The target is a VOC domain-containing protein from Eubacteriales, possibly a single domain of it: MIIGQEHTGICVSNLDRSIAFYRDVMGFTMIKREEPKATRARKLGVPGSVIQIAVFEYGKGYQLELIQYLEPPNPNTYGEPVNSLGQVHISFKVDDIEKEIERMSKLGVEFVGGNDCEVNAEGPLKGWKWVYFKDPDGTNLELIEGDLERD

The starting design is a 94-residue minibinder: GKREELKKLFVKFVKKLDFSEEAAEKAFEKNYPTVLSALKLEGDTLSLQYKGKVDGRKIMISVSADLDDEEDIKKESPETKEILKKLHELLKGQ

Predicted structure:
Amino acid sequence: MIIGQEHTGICVSNLDRSIAFYRDVMGFTMIKREEPKATRARKLGVPGSVIQIAVFEYGKGYQLELIQYLEPPNPNTYGEPVNSLGQVHISFKVDDIEKEIERMSKLGVEFVGGNDCEVNAEGPLKGWKWVYFKDPDGTNLELIEGDLERD
Amino acid sequence: GKREELKKLFVKFVKKLDFSEEAAEKAFEKNYPTVLSALKLEGDTLSLQYKGKVDGRKIMISVSADLDDEEDIKKESPETKEILKKLHELLKGQ
């Protein structure tokens, strides 16, 4: 039985650059940083790879894992638009989305559609505010403000 | 000896998490028995898999190498390779 989400993993092209983003822009806490290692496990689906990993913690103990493939090279140079099949986005709850948009834009983040949020006009999430943006590799991210309890 | 090399390894990886050298050394001295128990040699594979706290912040250290596999150990930094080789010899000499 699936009993929860353990972490989210994302592929990055430059671990130090992504560490700076998730630490300094997103405000996450780095709890692990590995040196490069060879992976021999066939279970990765990329045999013979060399990787390095950093792990961040945020919120109520949620974890984000950053994985850089030093070998082989990435097959692409930047992430895909949100409407690409296989692309996902990661949504982060914030307490004041307008304040975070202002803070993060001053740090160089460009939000999709401008430095403001959308507000849901109707439905069960009416009044919820959201905005998309990207990390340095084009990973699709979202800020959302709304009812923090779903119970 | 073994404690000094393990201290070098621990301090190196804690500093990667943006702690000062002083904070990392203090955490090592405070937690040495637990750090030592997290160091394992299984065959020629040496690993340190440590979870703990430094200044109240959760940290994790994960480093592992097969010291009999030159391609595996070549991926480590020069400093880390030296520490792991010394620890390997010290543990085999126990």

The site consists mainly of the target's stretch from T29 to R40, with R23, V50 and E57 nearby. The binder's first helix lies across this stretch, its third strand pairs with the backbone at target I31, and the loop around binder positions 75 to 77 sits by target E35 and A38. All structures here are computed, and every gain or loss in binding is a prediction, never a measurement.

Trial 1 changes L to M at position 17 and scores far below the starting design. The binder's L17, in the first helix, rests against target M30, I31 and K32. With methionine, the binder can no longer be placed reliably on the target. Both side chains are hydrophobic, so leucine's compact, branched shape probably matters here.

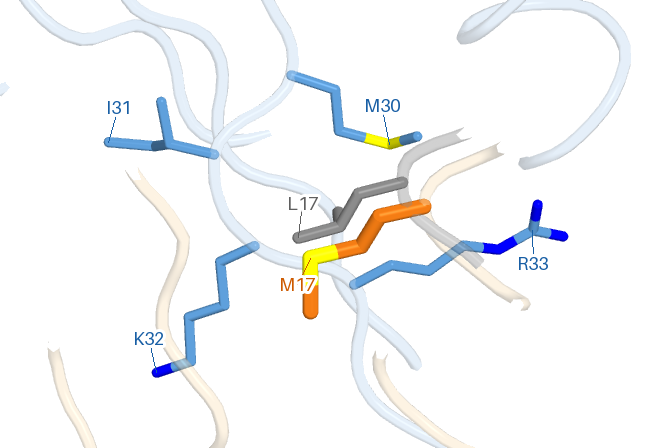
L to M at position 17 beside target M30, I31, K32 and R33, with the old side chain gray, the new one orange and target residues blue. In every panel, a dashed line is a polar contact in that particular model; the discussion ignores those that don't recur across predictions.

Trial 2, K to H at position 75, scores above the starting design and becomes the running best. The lysine in this binder loop lies against target A38 and V50, while the histidine lies against P36 and V50. A compact ring may suit this nonpolar patch better than a flexible, charged chain. Elsewhere, binder L17 gains contact with target R33, and binder K58 with target I31.

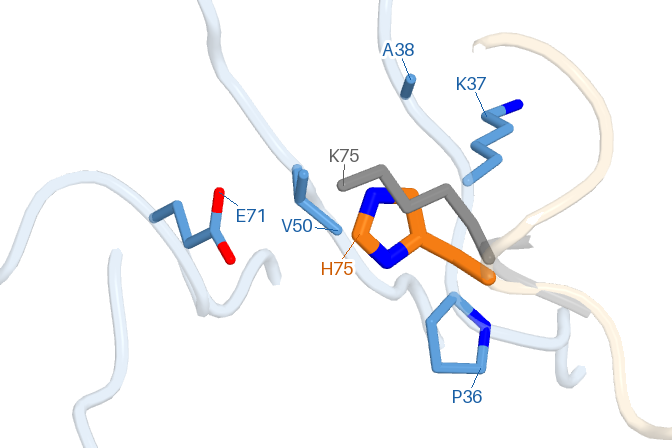
K to H at position 75, with target P36, K37, A38, V50 and E71.

Trial 3 combines Q to E at position 49, M to E at position 60 and H to Y at position 88. Together they score above the running best, and all three are carried forward. Binder positions 49, in the second strand, and 88, in the fourth helix, make no lasting target contact before or after. At position 60, in the third strand, glutamate keeps the backbone hydrogen bond to target I31 and trades methionine's packing against I31 for a salt bridge with target K32, which it still lies alongside. Binder K58 also loses touch with I31. The new charge pair is a plausible source of the gain, but this trial cannot separate the changes.

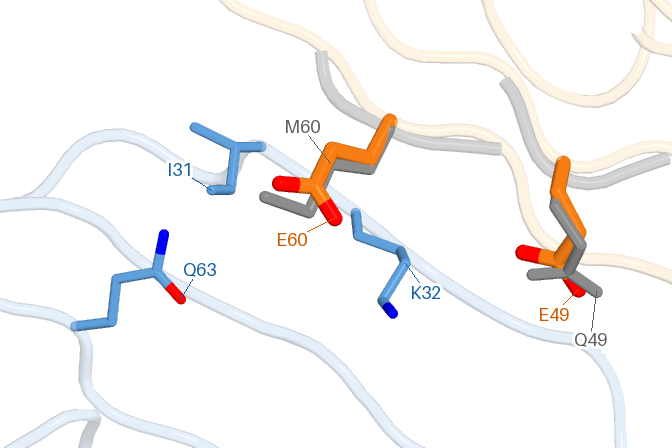
M to E at position 60 and Q to E at position 49, with target I31, K32 and Q63.

In trial 4, F to H at position 13 scores below the running best. The binder's F13, in the first helix, leans on target E35, whereas histidine only grazes R33 and E35. The smaller, more polar ring seems to fill the space less well, even though binder K58 regains target I31 and binder S77 adds a backbone hydrogen bond to E35.

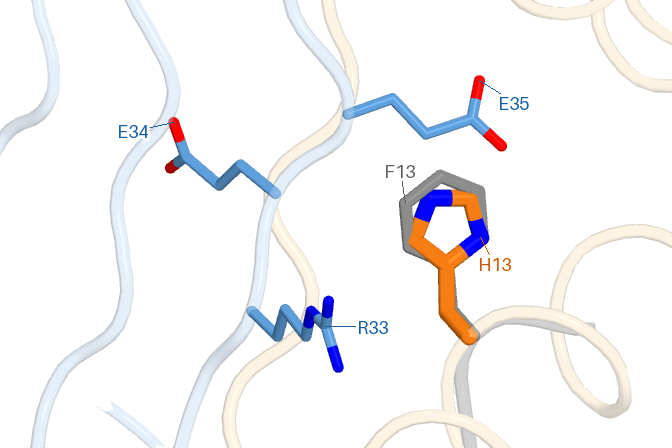
F to H at position 13, near target R33, E34 and E35.

Trial 5 changes D to N at position 18, and the result scores far below the running best. The binder's D18, in the loop after the first helix, forms a salt bridge with target R23. Asparagine is nearly the same size but neutral, and it leaves the modelled complex uncertain. This suggests that the negative charge helps anchor the binder.

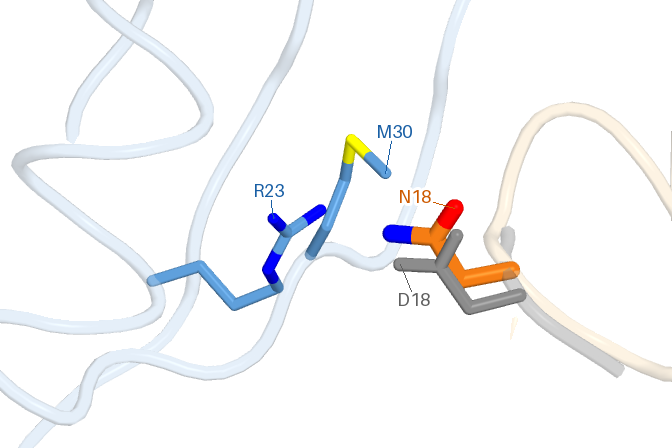
D to N at position 18, overlaid on the earlier design's pose, with target R23 and M30.

Trial 6 brings together D to W at position 18, H to Y at position 75 and S to N at position 77, scoring far below the running best. The original binder residues supply the salt bridge to target R23, the packing against P36 and V50, and a hydrogen bond to E35, respectively. No dependable binding arrangement emerges for the variant. Given trial 5, losing the aspartate could be enough, so little can be concluded about the other two changes.

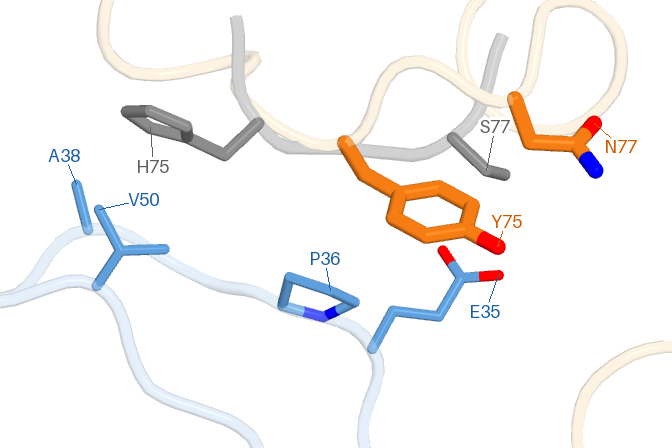
H to Y at position 75 and S to N at position 77, overlaid on the earlier design's pose, with target E35, P36, A38 and V50.

With R to L at position 57, trial 7 scores far below the running best. The binder's R57, in the third strand, lies against target T29 and hydrogen bonds to the backbone of M30. Leucine's side chain cannot make that bond, which may be why the variant finds no convincing place on the target.

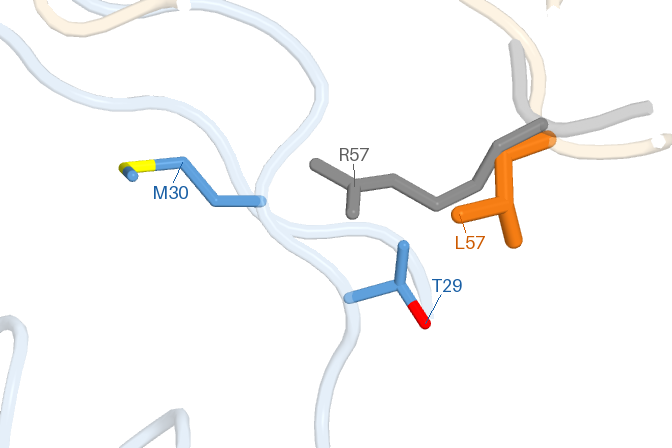
R to L at position 57, overlaid on the earlier design's pose, with target T29 and M30.

Trial 8, F to W at position 13, scores below the running best. Tryptophan keeps phenylalanine's contact with target E35 and adds a hydrogen bond to the backbone of R33, but the salt bridge between binder E60 and target K32 disappears. The larger ring may shift the interface slightly, so that a bond gained in one place costs another nearby.

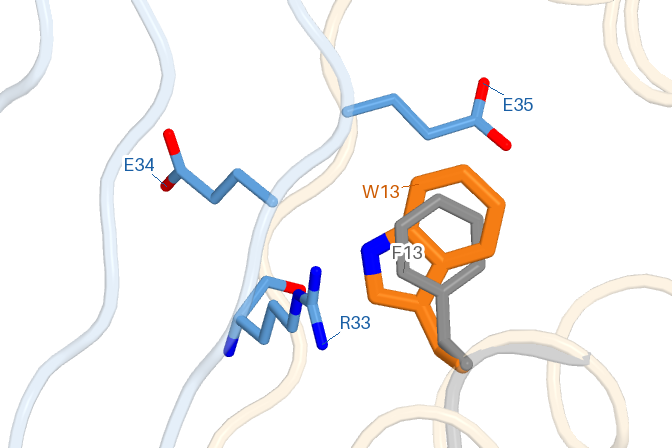
F to W at position 13, near target R33, E34 and E35.

Trial 9 changes L to W at position 17 and scores far below the running best. Leucine by now touches target M30 through R33, and with tryptophan the binder's placement becomes unreliable. A bulky double ring is probably too much for a space that appears to fit leucine closely.

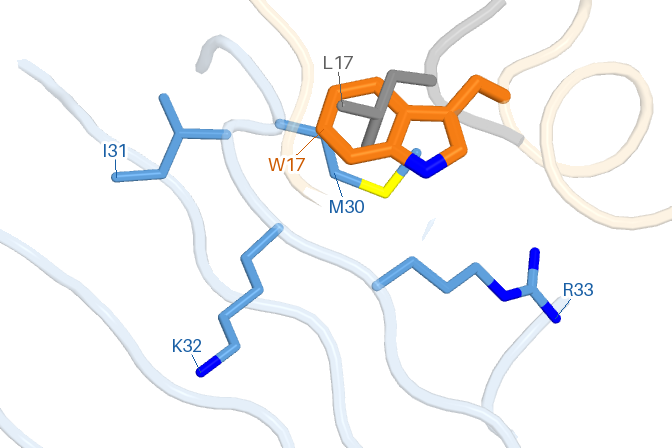
L to W at position 17, beside target M30, I31, K32 and R33.

In trial 10, E to G at position 60 scores below the running best. The backbone hydrogen bond to target I31 survives, but both the packing and the salt bridge with target K32 go. The side chain therefore seems to add something beyond strand pairing, although glycine may also loosen the binder's strand.

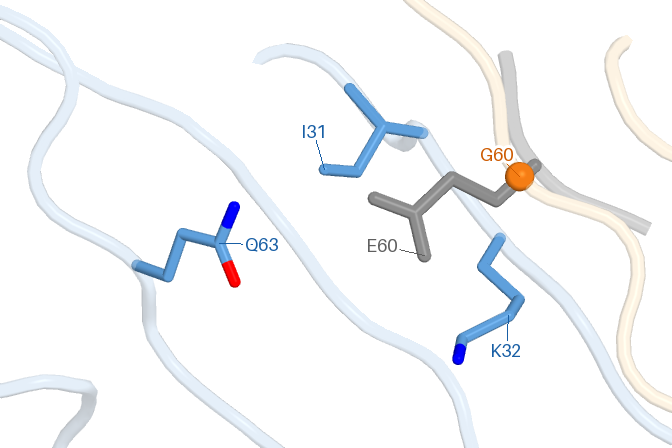
E to G at position 60, with target I31, K32 and Q63.

The change in trial 11 is L to D at position 17, which scores far below the running best. No trustworthy complex is predicted. Aspartate puts a short, charged group where leucine covers target M30 through R33, and the nearby positive K32 and R33 evidently do not compensate. Taken with methionine and tryptophan, this points to a need for both nonpolar character and a particular shape.

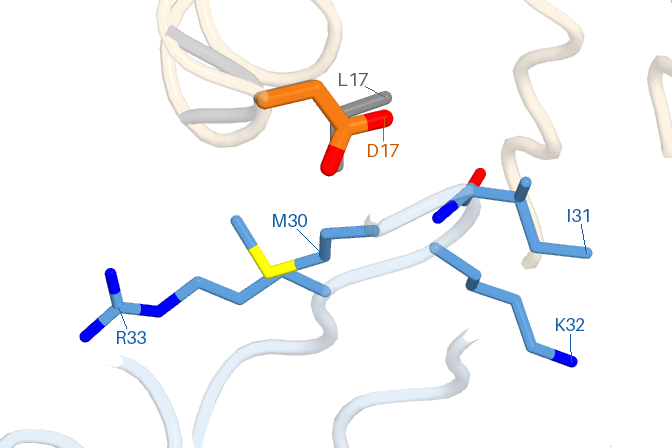
L to D at position 17, overlaid on the earlier design's pose, with target M30, I31, K32 and R33.

Trial 12 changes E to L at position 76, scores above the running best and takes its place. The glutamate in this binder loop sits close to target E35, putting two negative charges together. Leucine only brushes target E35 and P36, so the gain likely comes more from relieving repulsion than from new packing. Binder S77 also gains a backbone hydrogen bond to E35, and binder K58 again reaches target I31.

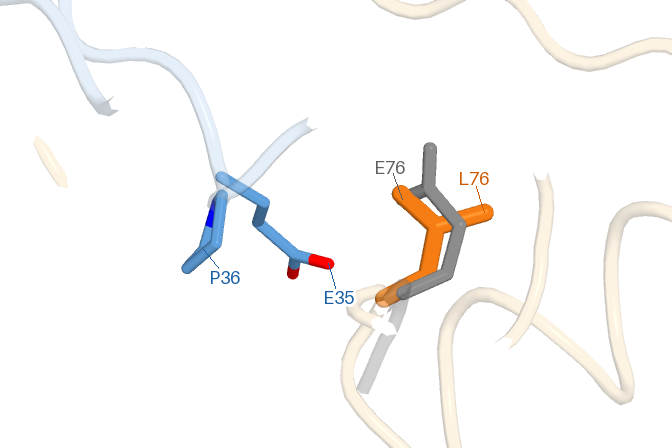
E to L at position 76, next to target E35 and P36.

Trial 13 makes three changes: K to N at position 16, R to Y at position 57 and D to W at position 69. The combination scores far below the running best. In the binder's first helix, K16 lies against target R33 and E35 and forms a salt bridge with E35, while asparagine only skims M30 and R33. Tyrosine at 57 loses the bond to the M30 backbone and hardly reaches target T29. In a binder loop, tryptophan at 69 rests against target R40 but gives up aspartate's salt bridge to it. Binder L17, K58 and H75 also lose contact with target R33, I31 and A38, respectively. The loss cannot be assigned to any one change.

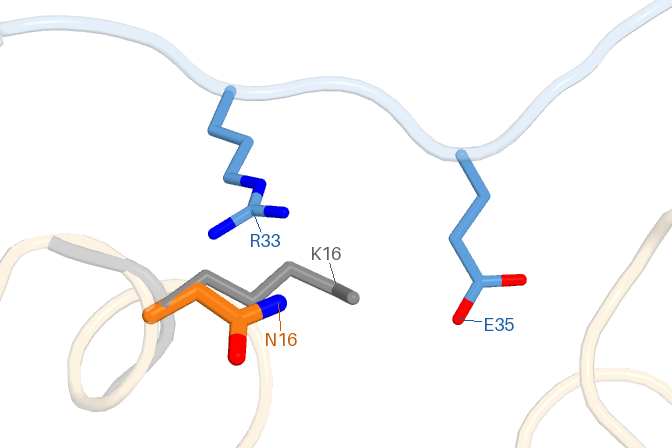
K to N at position 16, with target R33 and E35.

Trial 14, I to K at position 59, scores far below the running best. The binder's I59, in the third strand, has only slight contact with target I31. Lysine adds a hydrogen bond to the backbone of target M30, while binder K58 loses I31. These contacts do not explain so large a drop. One possibility is that isoleucine supports the binder's own fold.

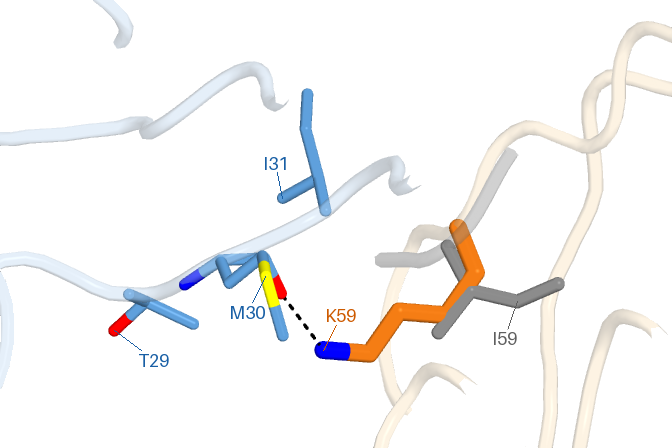
I to K at position 59, with target T29, M30 and I31.

Trial 15 pairs K to Y at position 16 with I to D at position 73 and H to Y at position 75. It scores about level with the running best, which stays in place. Tyrosine at 16 gives up the salt bridge to target E35, but still lies against R33, makes a backbone hydrogen bond to it and bonds to target Q52. Tyrosine at 75 covers target P36, A38 and V50, as histidine now does. Position 73, in the binder's third helix, stays clear of the target, and binder D69 loses its salt bridge to target R40. Gains and losses may cancel here.

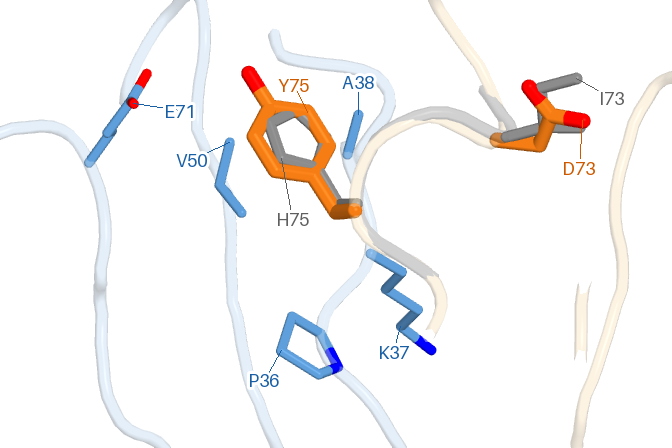
H to Y at position 75 and I to D at position 73, with target P36, K37, A38, V50 and E71.

In trial 16, R to Q at position 57 scores about the same as the running best and is not carried forward. Glutamine preserves arginine's contact with target T29 and its hydrogen bond to the M30 backbone, although binder K58 loses I31. Set against leucine and tyrosine, this suggests that the position needs a well-placed hydrogen bond donor more than a positive charge.

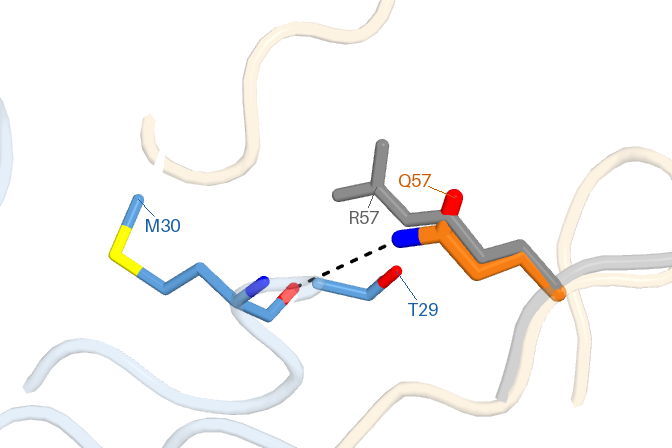
R to Q at position 57, with target T29 and M30.

The best design overall comes from trial 12: GKREELKKLFVKFVKKLDFSEEAAEKAFEKNYPTVLSALKLEGDTLSLEYKGKVDGRKIEISVSADLDDEEDIKHLSPETKEILKKLYELLKGQ

It carries Q to E at position 49, M to E at 60, K to H at 75, E to L at 76 and H to Y at 88. It scores far above the starting design, and its interface is predicted with confidence.

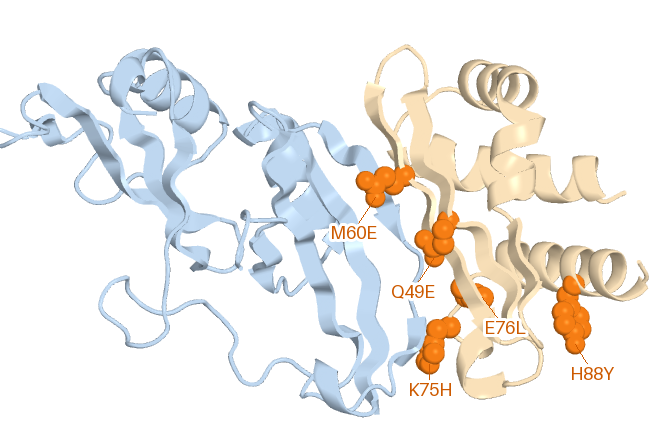
The whole final complex, with the target pale blue, the binder pale orange and side chains that differ from the start as orange spheres.

Against this target, the predictions favor a binder with leucine at 17 covering target M30 through R33, a negative charge at 18 facing target R23, and a flexible donor such as arginine or glutamine at 57 reaching the M30 backbone. They favor keeping isoleucine at 59 and the strand pairing at 60, where glutamate can also meet target K32. Phenylalanine is preferred at 13, a ring such as histidine at 75 over target P36, A38 and V50, and an uncharged residue such as leucine at 76.

In the final model, binder K12, K16, S77 and T80 surround target E35 with positive charges and hydrogen bonds. Binder K58 pairs with target E57, and binder D69 and D72 with target R40, though none of these residues is changed alone. The predictions argue against placing an acid beside target E35, neutralizing binder position 18, reshaping 17, removing the side chain at 60 or putting a charge at 59. An added hydrogen bond, as at 13 or 59, does not by itself improve predicted binding.